Side-chain swaps in a nanobody designed against ribonuclease Z

The target is bacterial ribonuclease Z.

Target sequence: MSIELLNGNTLVFKVSENGEIGDLNVEGEVVNFVADMLDVNTEVIHLIKNNLIKFGESIYKRKGSFVIVSKISFDDSLNIVPTMQEAFDFIEMEEIERQLEL

Starting nanobody, numbered sequentially along the chain: EVQLVESGGGVVQPGGSLRLSCAASGFIFFLNDFYWYRQAAGIERELIASIDLFDDIFYVKSVKGRFTISRDNSENTMYLQMNSLRAEDTGLYYCAKSKQTLQLGNPPPSEDYLYWGQGTLVTVSS

Predicted starting complex, target first:
């Protein structure tokens, strides 16, 4: 299971084809999250979609960003992009927006 | 590393109240499901309450209405407010968390896949 801290505040984690993730026992001020769902098909997406929505809501409530990397754009309320680079770019823009709103 | 430290246990009269705390570190607190277990002498630990990352709460029948689980994500602490205590509530109380930090699918964690605190003793005696 791949877990990666980017710039010290963004956690990248892989969602398995079964819709599971590994242990995220990472200390630090992680505020942003990227879910790599490239291996997750439509059937599994339907099983976990509501939890993804709830997770995203909790992250934004804490002033963080949540982006999903998937070729399938399965929900308009989630930030879904087709590549990891687009996910990082999205988060960077949201961080700038948050800092300017202070 | 993962640490769960319980506190707030003590001796109390029947009908009294205690508030247990579980201070957590070494992981991203708000992404986790948390559990309270208790163990009376000579008995297996039993689940008594849980709170998941979405704040959905479960209680076993014997404590429902008397105990309240909660958490404070800003303080990385889970609580168990215990009211109307009875002698049968005496035991060692443990907080626990799943080794699987975020569950997006269906299966609940096995007890074999929990991190455990050291426990705090609650004694309800006249």
């Amino acid at each position: 299971m791949s877990i990666e801290l980017l710039n010290g505040n963004t956690l990248v984690f892989k969602v398995s084809e079964n819709g599971e993730i590994g242990d995220l026992n990472v200390e630090g001020e992680v505020v942003n999250f990227v879910a790599d769902m490239l291996d997750v098909n439509t059937e599994v997406i339907h099983l976990i979609k509501n939890n993804l929505i709830k997770f995203g809501e909790s992250i934004y409530k804490r002033k963080g960003s949540f982006v999903i990397v998937s070729k399938i754009s399965f929900d308009d309320s989630l930030n879904i992009v087709p590549t990891m680079q687009e996910a990082f770019d999205f988060i960077e823009m949201e961080e700038i927006e948050r800092q300017l709103e202070l | 590393e993962v640490q769960l430290v319980e506190s707030g246990g003590g001796v109390v009269q029947p009908g009294g109240s205690l508030r247990l705390s579980c201070a957590a570190s070494g992981f991203i607190f708000f992404l986790n499901d948390f559990y309270w277990y208790r163990q009376a002498a000579g008995i297996e630990r039993e689940l008594i309450a849980s709170i998941d990352l979405f704040d959905d709460i479960f209680y076993v029948k014997s404590v429902k209405g008397r105990f309240t689980i909660s958490r404070d994500n800003s303080e990385n602490t889970m609580y168990l407010q215990m009211n109307s205590l009875r002698a049968e509530d005496t035991g060692l109380y443990y907080c626990a968390k799943s080794k699987q930090t975020l569950q997006l699918g269906n299966p609940p964690p096995s007890e074999d896949y929990l991190y455990w605190g050291q426990g705090t003793l609650v004694t309800v005696s006249s």

All structures and changes in binding described here are computed predictions, not measurements.

1. The L104T variant of the binder is predicted to keep its affinity. In the starting nanobody, which serves as the working design, Leu104 of CDR3 rests against the target's helical Ile48. The smaller, more polar threonine only grazes target Asn51, which suggests that leucine contributes little in this setting. The swap is not kept.

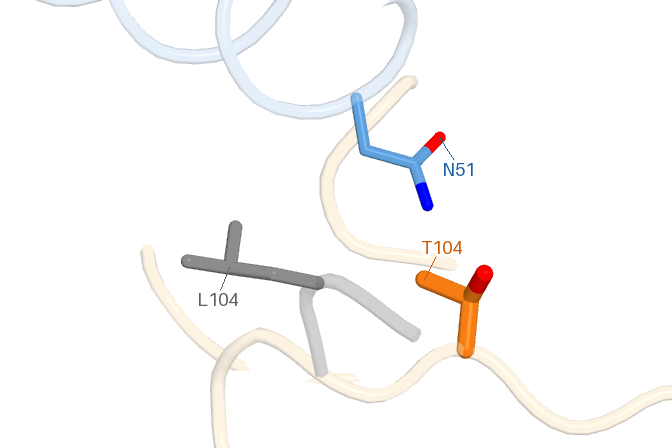
L104T beside target Asn51, with the old side chain in gray, the new one in orange and the target in blue. Each close-up shows one of several predicted models, with close polar atoms joined by dashes; the discussion ignores those that don't recur across predictions.

2. Summary for I57T: a neutral change in modelled binding. Neither isoleucine nor threonine at this CDR2 position makes lasting contact with the target. Elsewhere, binder Thr101 loses its hydrogen bond to the backbone of target Leu24 at no evident cost. The working design is unchanged.

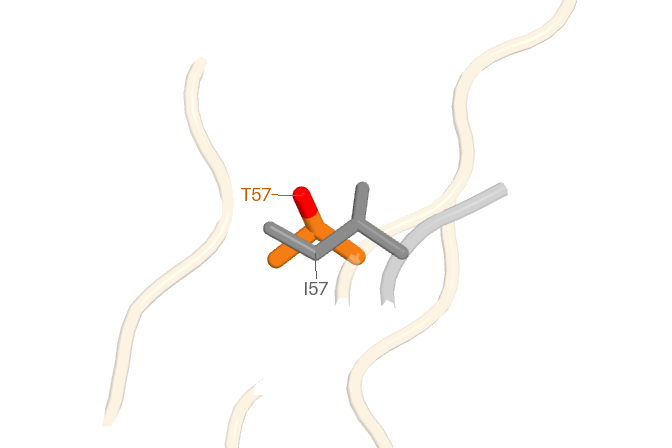
I57T, with no target residue near enough to be drawn.

3. I28R is likely a setback. Ile28 in CDR1 lies against Val26 and Val30 in a target loop, whereas the arginine variant cannot be placed on the target with confidence. A long, charged side chain is probably a poor partner for these nonpolar valines, and Ile28 stays.

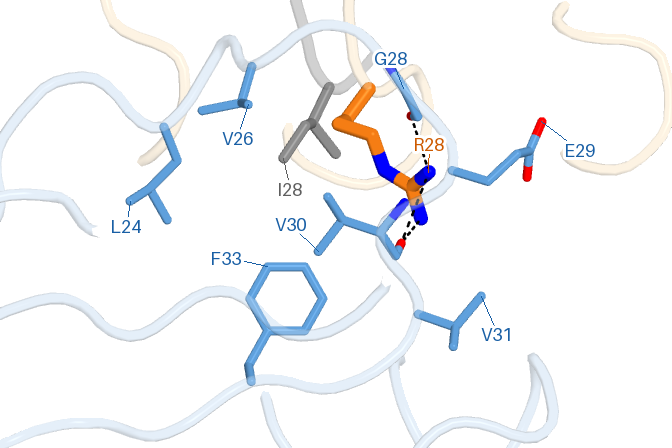
I28R among target residues including Val26, Glu29, Val30 and Phe33.

4. The F54S+K97T change seems to do nothing to predicted binding. Phe54 in CDR2 touches target Asn51, Lys54 and Phe55, while serine reaches only the lysine. In CDR3, Lys97 brushes target Asn25, and threonine has no stable partner. Binder Ile28, Phe30 and Leu31 find new contacts as some others lapse, so gains may offset losses. Neither swap is kept.

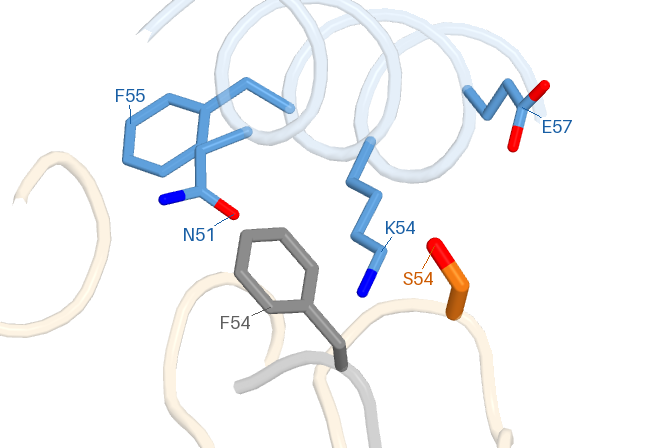
F54S with target Asn51, Lys54, Phe55 and Glu57.

5. The L102T variant is expected to lose affinity. Leu102 in CDR3 bridges Ile21 in a target loop and Phe55 in a target helix. With threonine, no reliable binding arrangement emerges. The shorter, hydroxyl-bearing side chain presumably covers this hydrophobic surface less well, and the working design retains leucine.

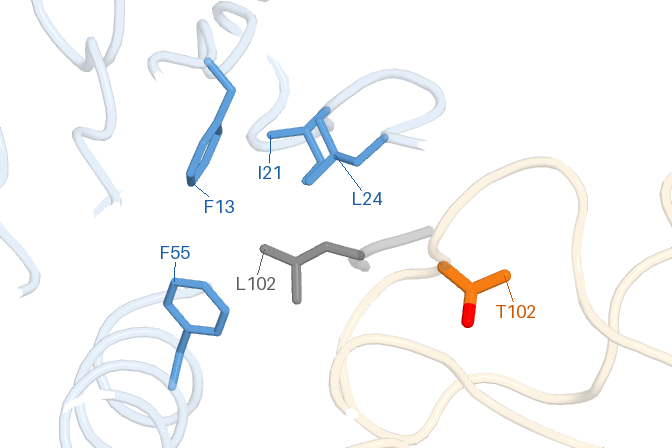
L102T, overlaid on the working design's pose, with target Phe13, Ile21, Leu24 and Phe55.

6. Summary for G105F: a neutral change in the prediction. Gly105 in CDR3 makes only glancing contact with target Asn51, and phenylalanine does no more. The ring apparently finds no surface to settle against, so the swap is set aside.

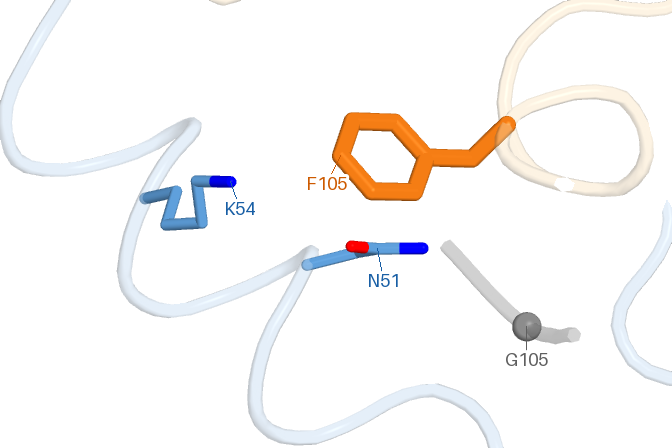
G105F near target Asn51 and Lys54, with the old binder overlaid on the new pose.

7. F27D+F30Q is likely a setback. In CDR1, Phe27 leans on target Asn25, and Phe30 sits against target Phe33, Ile59 and Arg62. Replacing both rings with polar groups leaves the binder's placement uncertain. Lost hydrophobic contact is a plausible cause, though the effect cannot be assigned to either swap alone. Both phenylalanines stay.

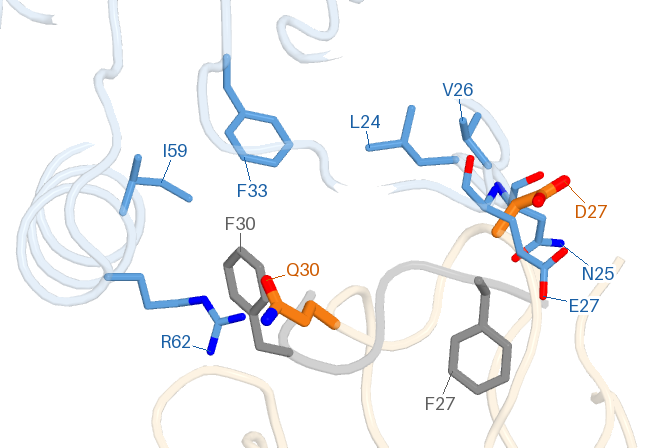
F27D+F30Q, overlaid on the working design's pose, with target residues including Asn25, Phe33, Ile59 and Arg62.

8. The T101H change seems to make no difference to computed binding. Thr101 in CDR3 hydrogen-bonds to target Asp23 and to the backbone of target Leu24, against which it also rests. Histidine gives these up and merely skims target Ile21, while binder Leu104 gains contact with target Leu47. The hydrogen bonds may be worth little, as is common where water competes for them. Thr101 remains.

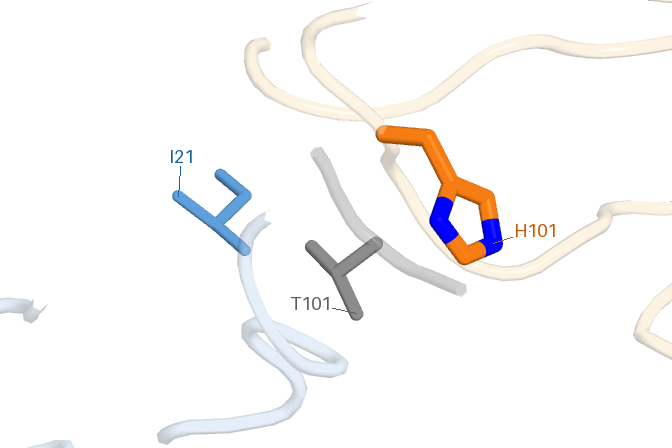
T101H beside target Ile21, with the old binder overlaid on the new pose.

9. The G105L variant gains predicted affinity. Where glycine hardly reaches target Asn51, leucine settles against target Ile48, although binder Thr101 again loses its bond to the target backbone. Since phenylalanine brings no benefit here, shape probably matters more than bulk, with a branched aliphatic chain fitting where a flat ring does not. This variant becomes the working design.

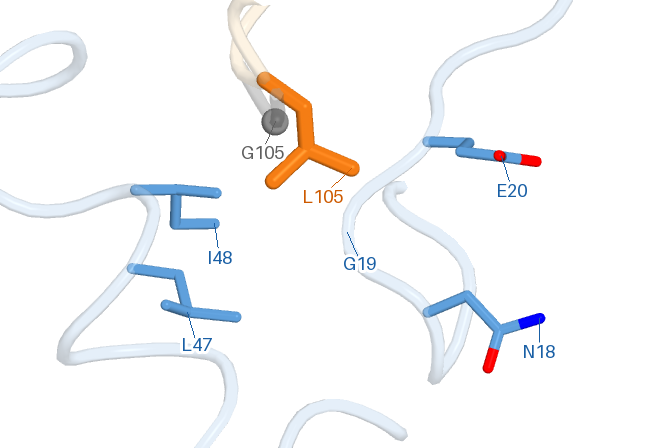
G105L with target Asn18, Gly19, Glu20, Leu47 and Ile48.

10. Summary for I28R, now alongside Leu105: a predicted setback. Binder Ile28 still lies on target Val26 and Val30, and arginine again yields no dependable model of the complex. The added CDR3 contact apparently cannot make up for a mismatch in CDR1, and the swap is dropped.

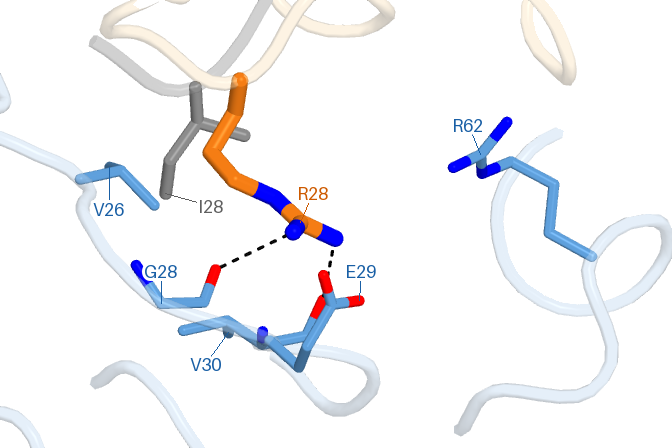
I28R with target Val26, Gly28, Glu29, Val30 and Arg62.

11. L104F is likely a large improvement. In the working design, Leu104 now touches target Val15, Ile21, Ile48 and Leu52, and its backbone hydrogen-bonds to target Asn51. Phenylalanine keeps all of this except the Val15 contact and extends to target Phe13, Asn51 and Phe55. The ring appears to fill a hydrophobic pocket more completely and to meet its aromatic lining. Nearby, binder Leu53 gains contact with target Phe55, binder Leu102 reaches target Leu24, and binder Gln103 hydrogen-bonds to the backbone of target Ile21. The swap is carried forward.

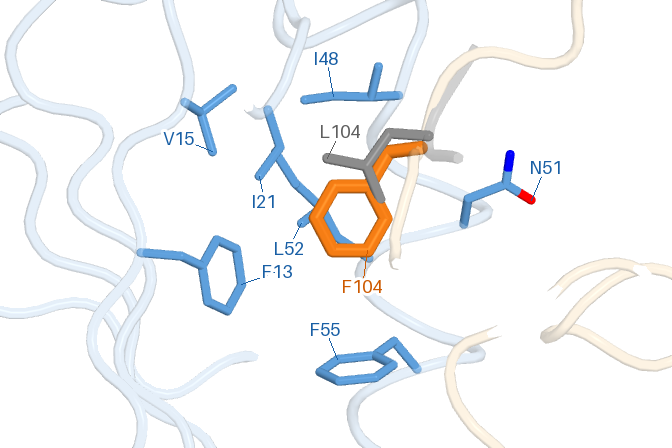
L104F among target Phe13, Val15, Ile21, Ile48, Asn51, Leu52 and Phe55.

12. The F30S+F104L change seems to hurt modelled binding badly. It removes one ring from target Phe33, Ile59 and Arg62 and another from the pocket beside target Phe13, and the binder's position becomes unclear. Reversing the favorable L104F swap probably explains at least part of the loss, while the share due to F30S is unknown. Neither swap is kept.

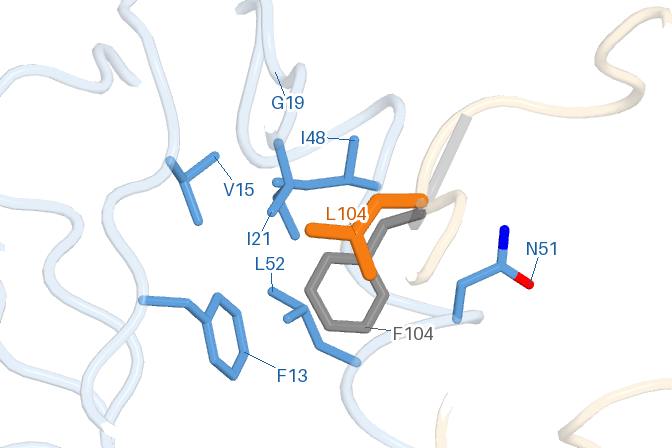
F104L with target residues including Phe13, Ile21, Ile48 and Leu52.

13. The I57P variant is computed to lose affinity. Neither residue holds a contact with the target, so contacts do not explain the result. Because threonine is tolerated here, proline's constrained backbone and missing amide hydrogen may be disturbing the shape of CDR2. Ile57 stays.

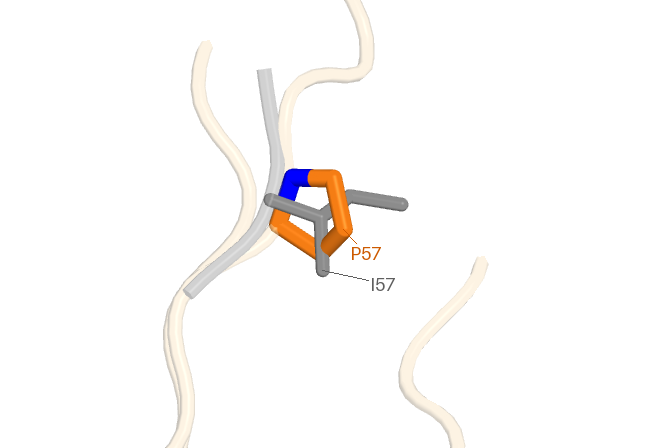
I57P, with no target residue close enough to show.

14. Summary for Q103M: a large predicted setback. Gln103 in CDR3 lies against target Ile21 and hydrogen-bonds to its backbone. Methionine has no side-chain amide to do this, and its own backbone bonds to target Asn51 instead. The binder shifts, and its Leu53 and Phe104 both lose touch with target Phe55. Glutamine may therefore hold the loop in register, and it is retained.

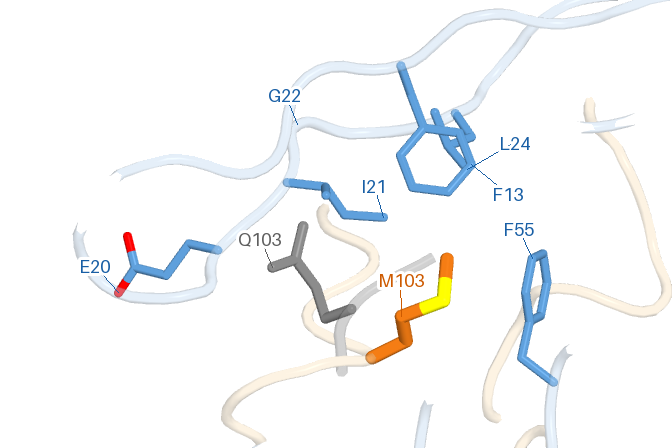
Q103M with target Phe13, Glu20, Ile21, Gly22, Leu24 and Phe55.

15. D55G+P107R is likely an improvement. Binder position 55 in CDR2 has no lasting target contact before or after. Pro107 in CDR3 has none either, but arginine lies along target Glu20 and forms a salt bridge with it. Binder Leu105 also gains target Leu47, and binder Asn106 hydrogen-bonds to target Asn51. The charge pair is an appealing explanation, but neither swap is tested alone, and altered loop flexibility could contribute. Both join the working design.

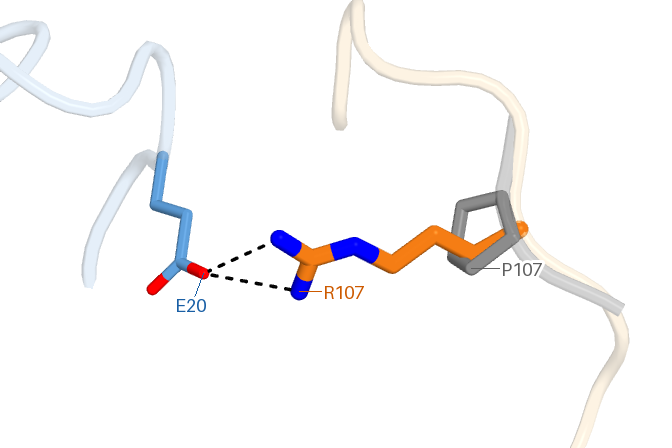
P107R beside target Glu20.

16. The I57P change, made alongside Gly55 and Arg107, seems to hurt predicted binding again. This binder position still has no stable contact with the target in either form. The repeat is consistent with an indirect effect on the backbone, and the swap is discarded.

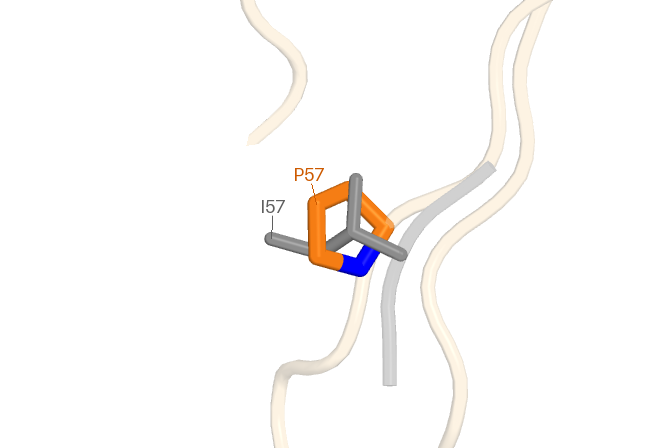
I57P, with no target residue within drawing range.

17. The L105I+N106F variant is expected to lose affinity. Binder Leu105 touches target Gly19, Leu47 and Ile48, and isoleucine lets go of Leu47. Phenylalanine at binder position 106 forfeits the hydrogen bond to target Asn51 and finds no replacement partner. Binder Gln103 also releases target Ile21, whose backbone bonds to binder Gln100 instead. Any of these losses could matter, and neither swap is adopted.

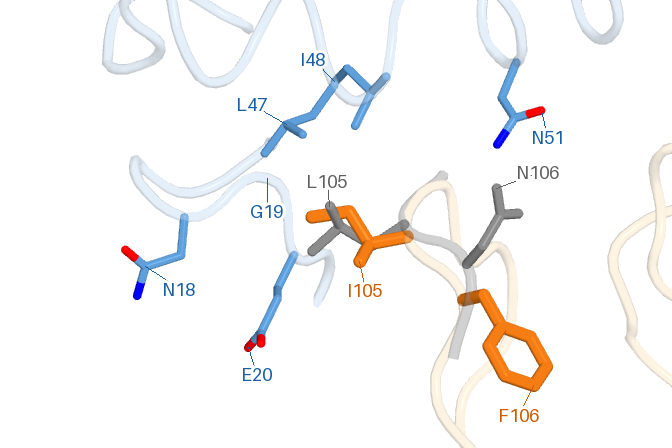
L105I+N106F with target residues including Gly19, Leu47, Ile48 and Asn51.

The best design overall is variant 15, which carries D55G+L104F+G105L+P107R. Its interface is modelled with confidence, and it is predicted to bind far better than the starting nanobody.

Final sequence: EVQLVESGGGVVQPGGSLRLSCAASGFIFFLNDFYWYRQAAGIERELIASIDLFGDIFYVKSVKGRFTISRDNSENTMYLQMNSLRAEDTGLYYCAKSKQTLQFLNRPPSEDYLYWGQGTLVTVSS

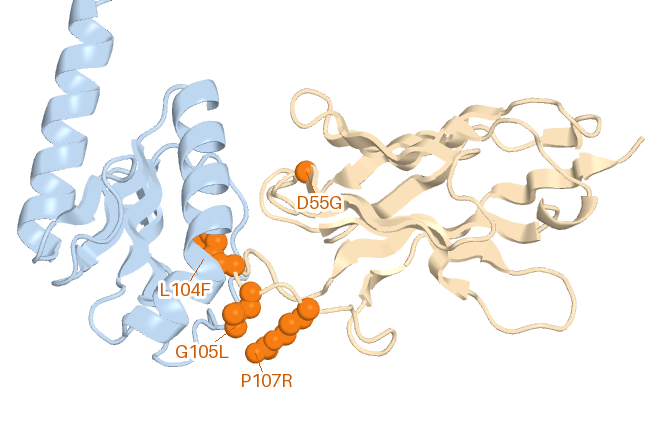
The whole final complex, with the target in pale blue, the binder in pale orange and the side chains that differ from the start as orange spheres.

The predictions favor a largely hydrophobic interface with a few well-placed polar contacts. In CDR3, they prefer phenylalanine at 104, in the pocket lined by target Phe13, Ile21, Ile48, Leu52 and Phe55. Leucine suits 102, between target Ile21 and Phe55, and also 105, against target Leu47 and Ile48. Glutamine at 103 supplies a hydrogen bond to the target backbone. Binder Asn106 and Arg107 pair with target Asn51 and Glu20, respectively, though their support comes only from double swaps. In CDR1, the predictions favor nonpolar Ile28 against target Val26 and Val30 and, again from double swaps, probably an aromatic ring at 30.

The changes they disfavor in the binder are arginine at 28, threonine at 102, methionine at 103, proline at 57, polar replacements for both Phe27 and Phe30, and L105I+N106F. Thr101 appears replaceable despite its contacts, as does Phe54 when swapped together with Lys97. Added bulk seems to help only where the target offers a matching surface.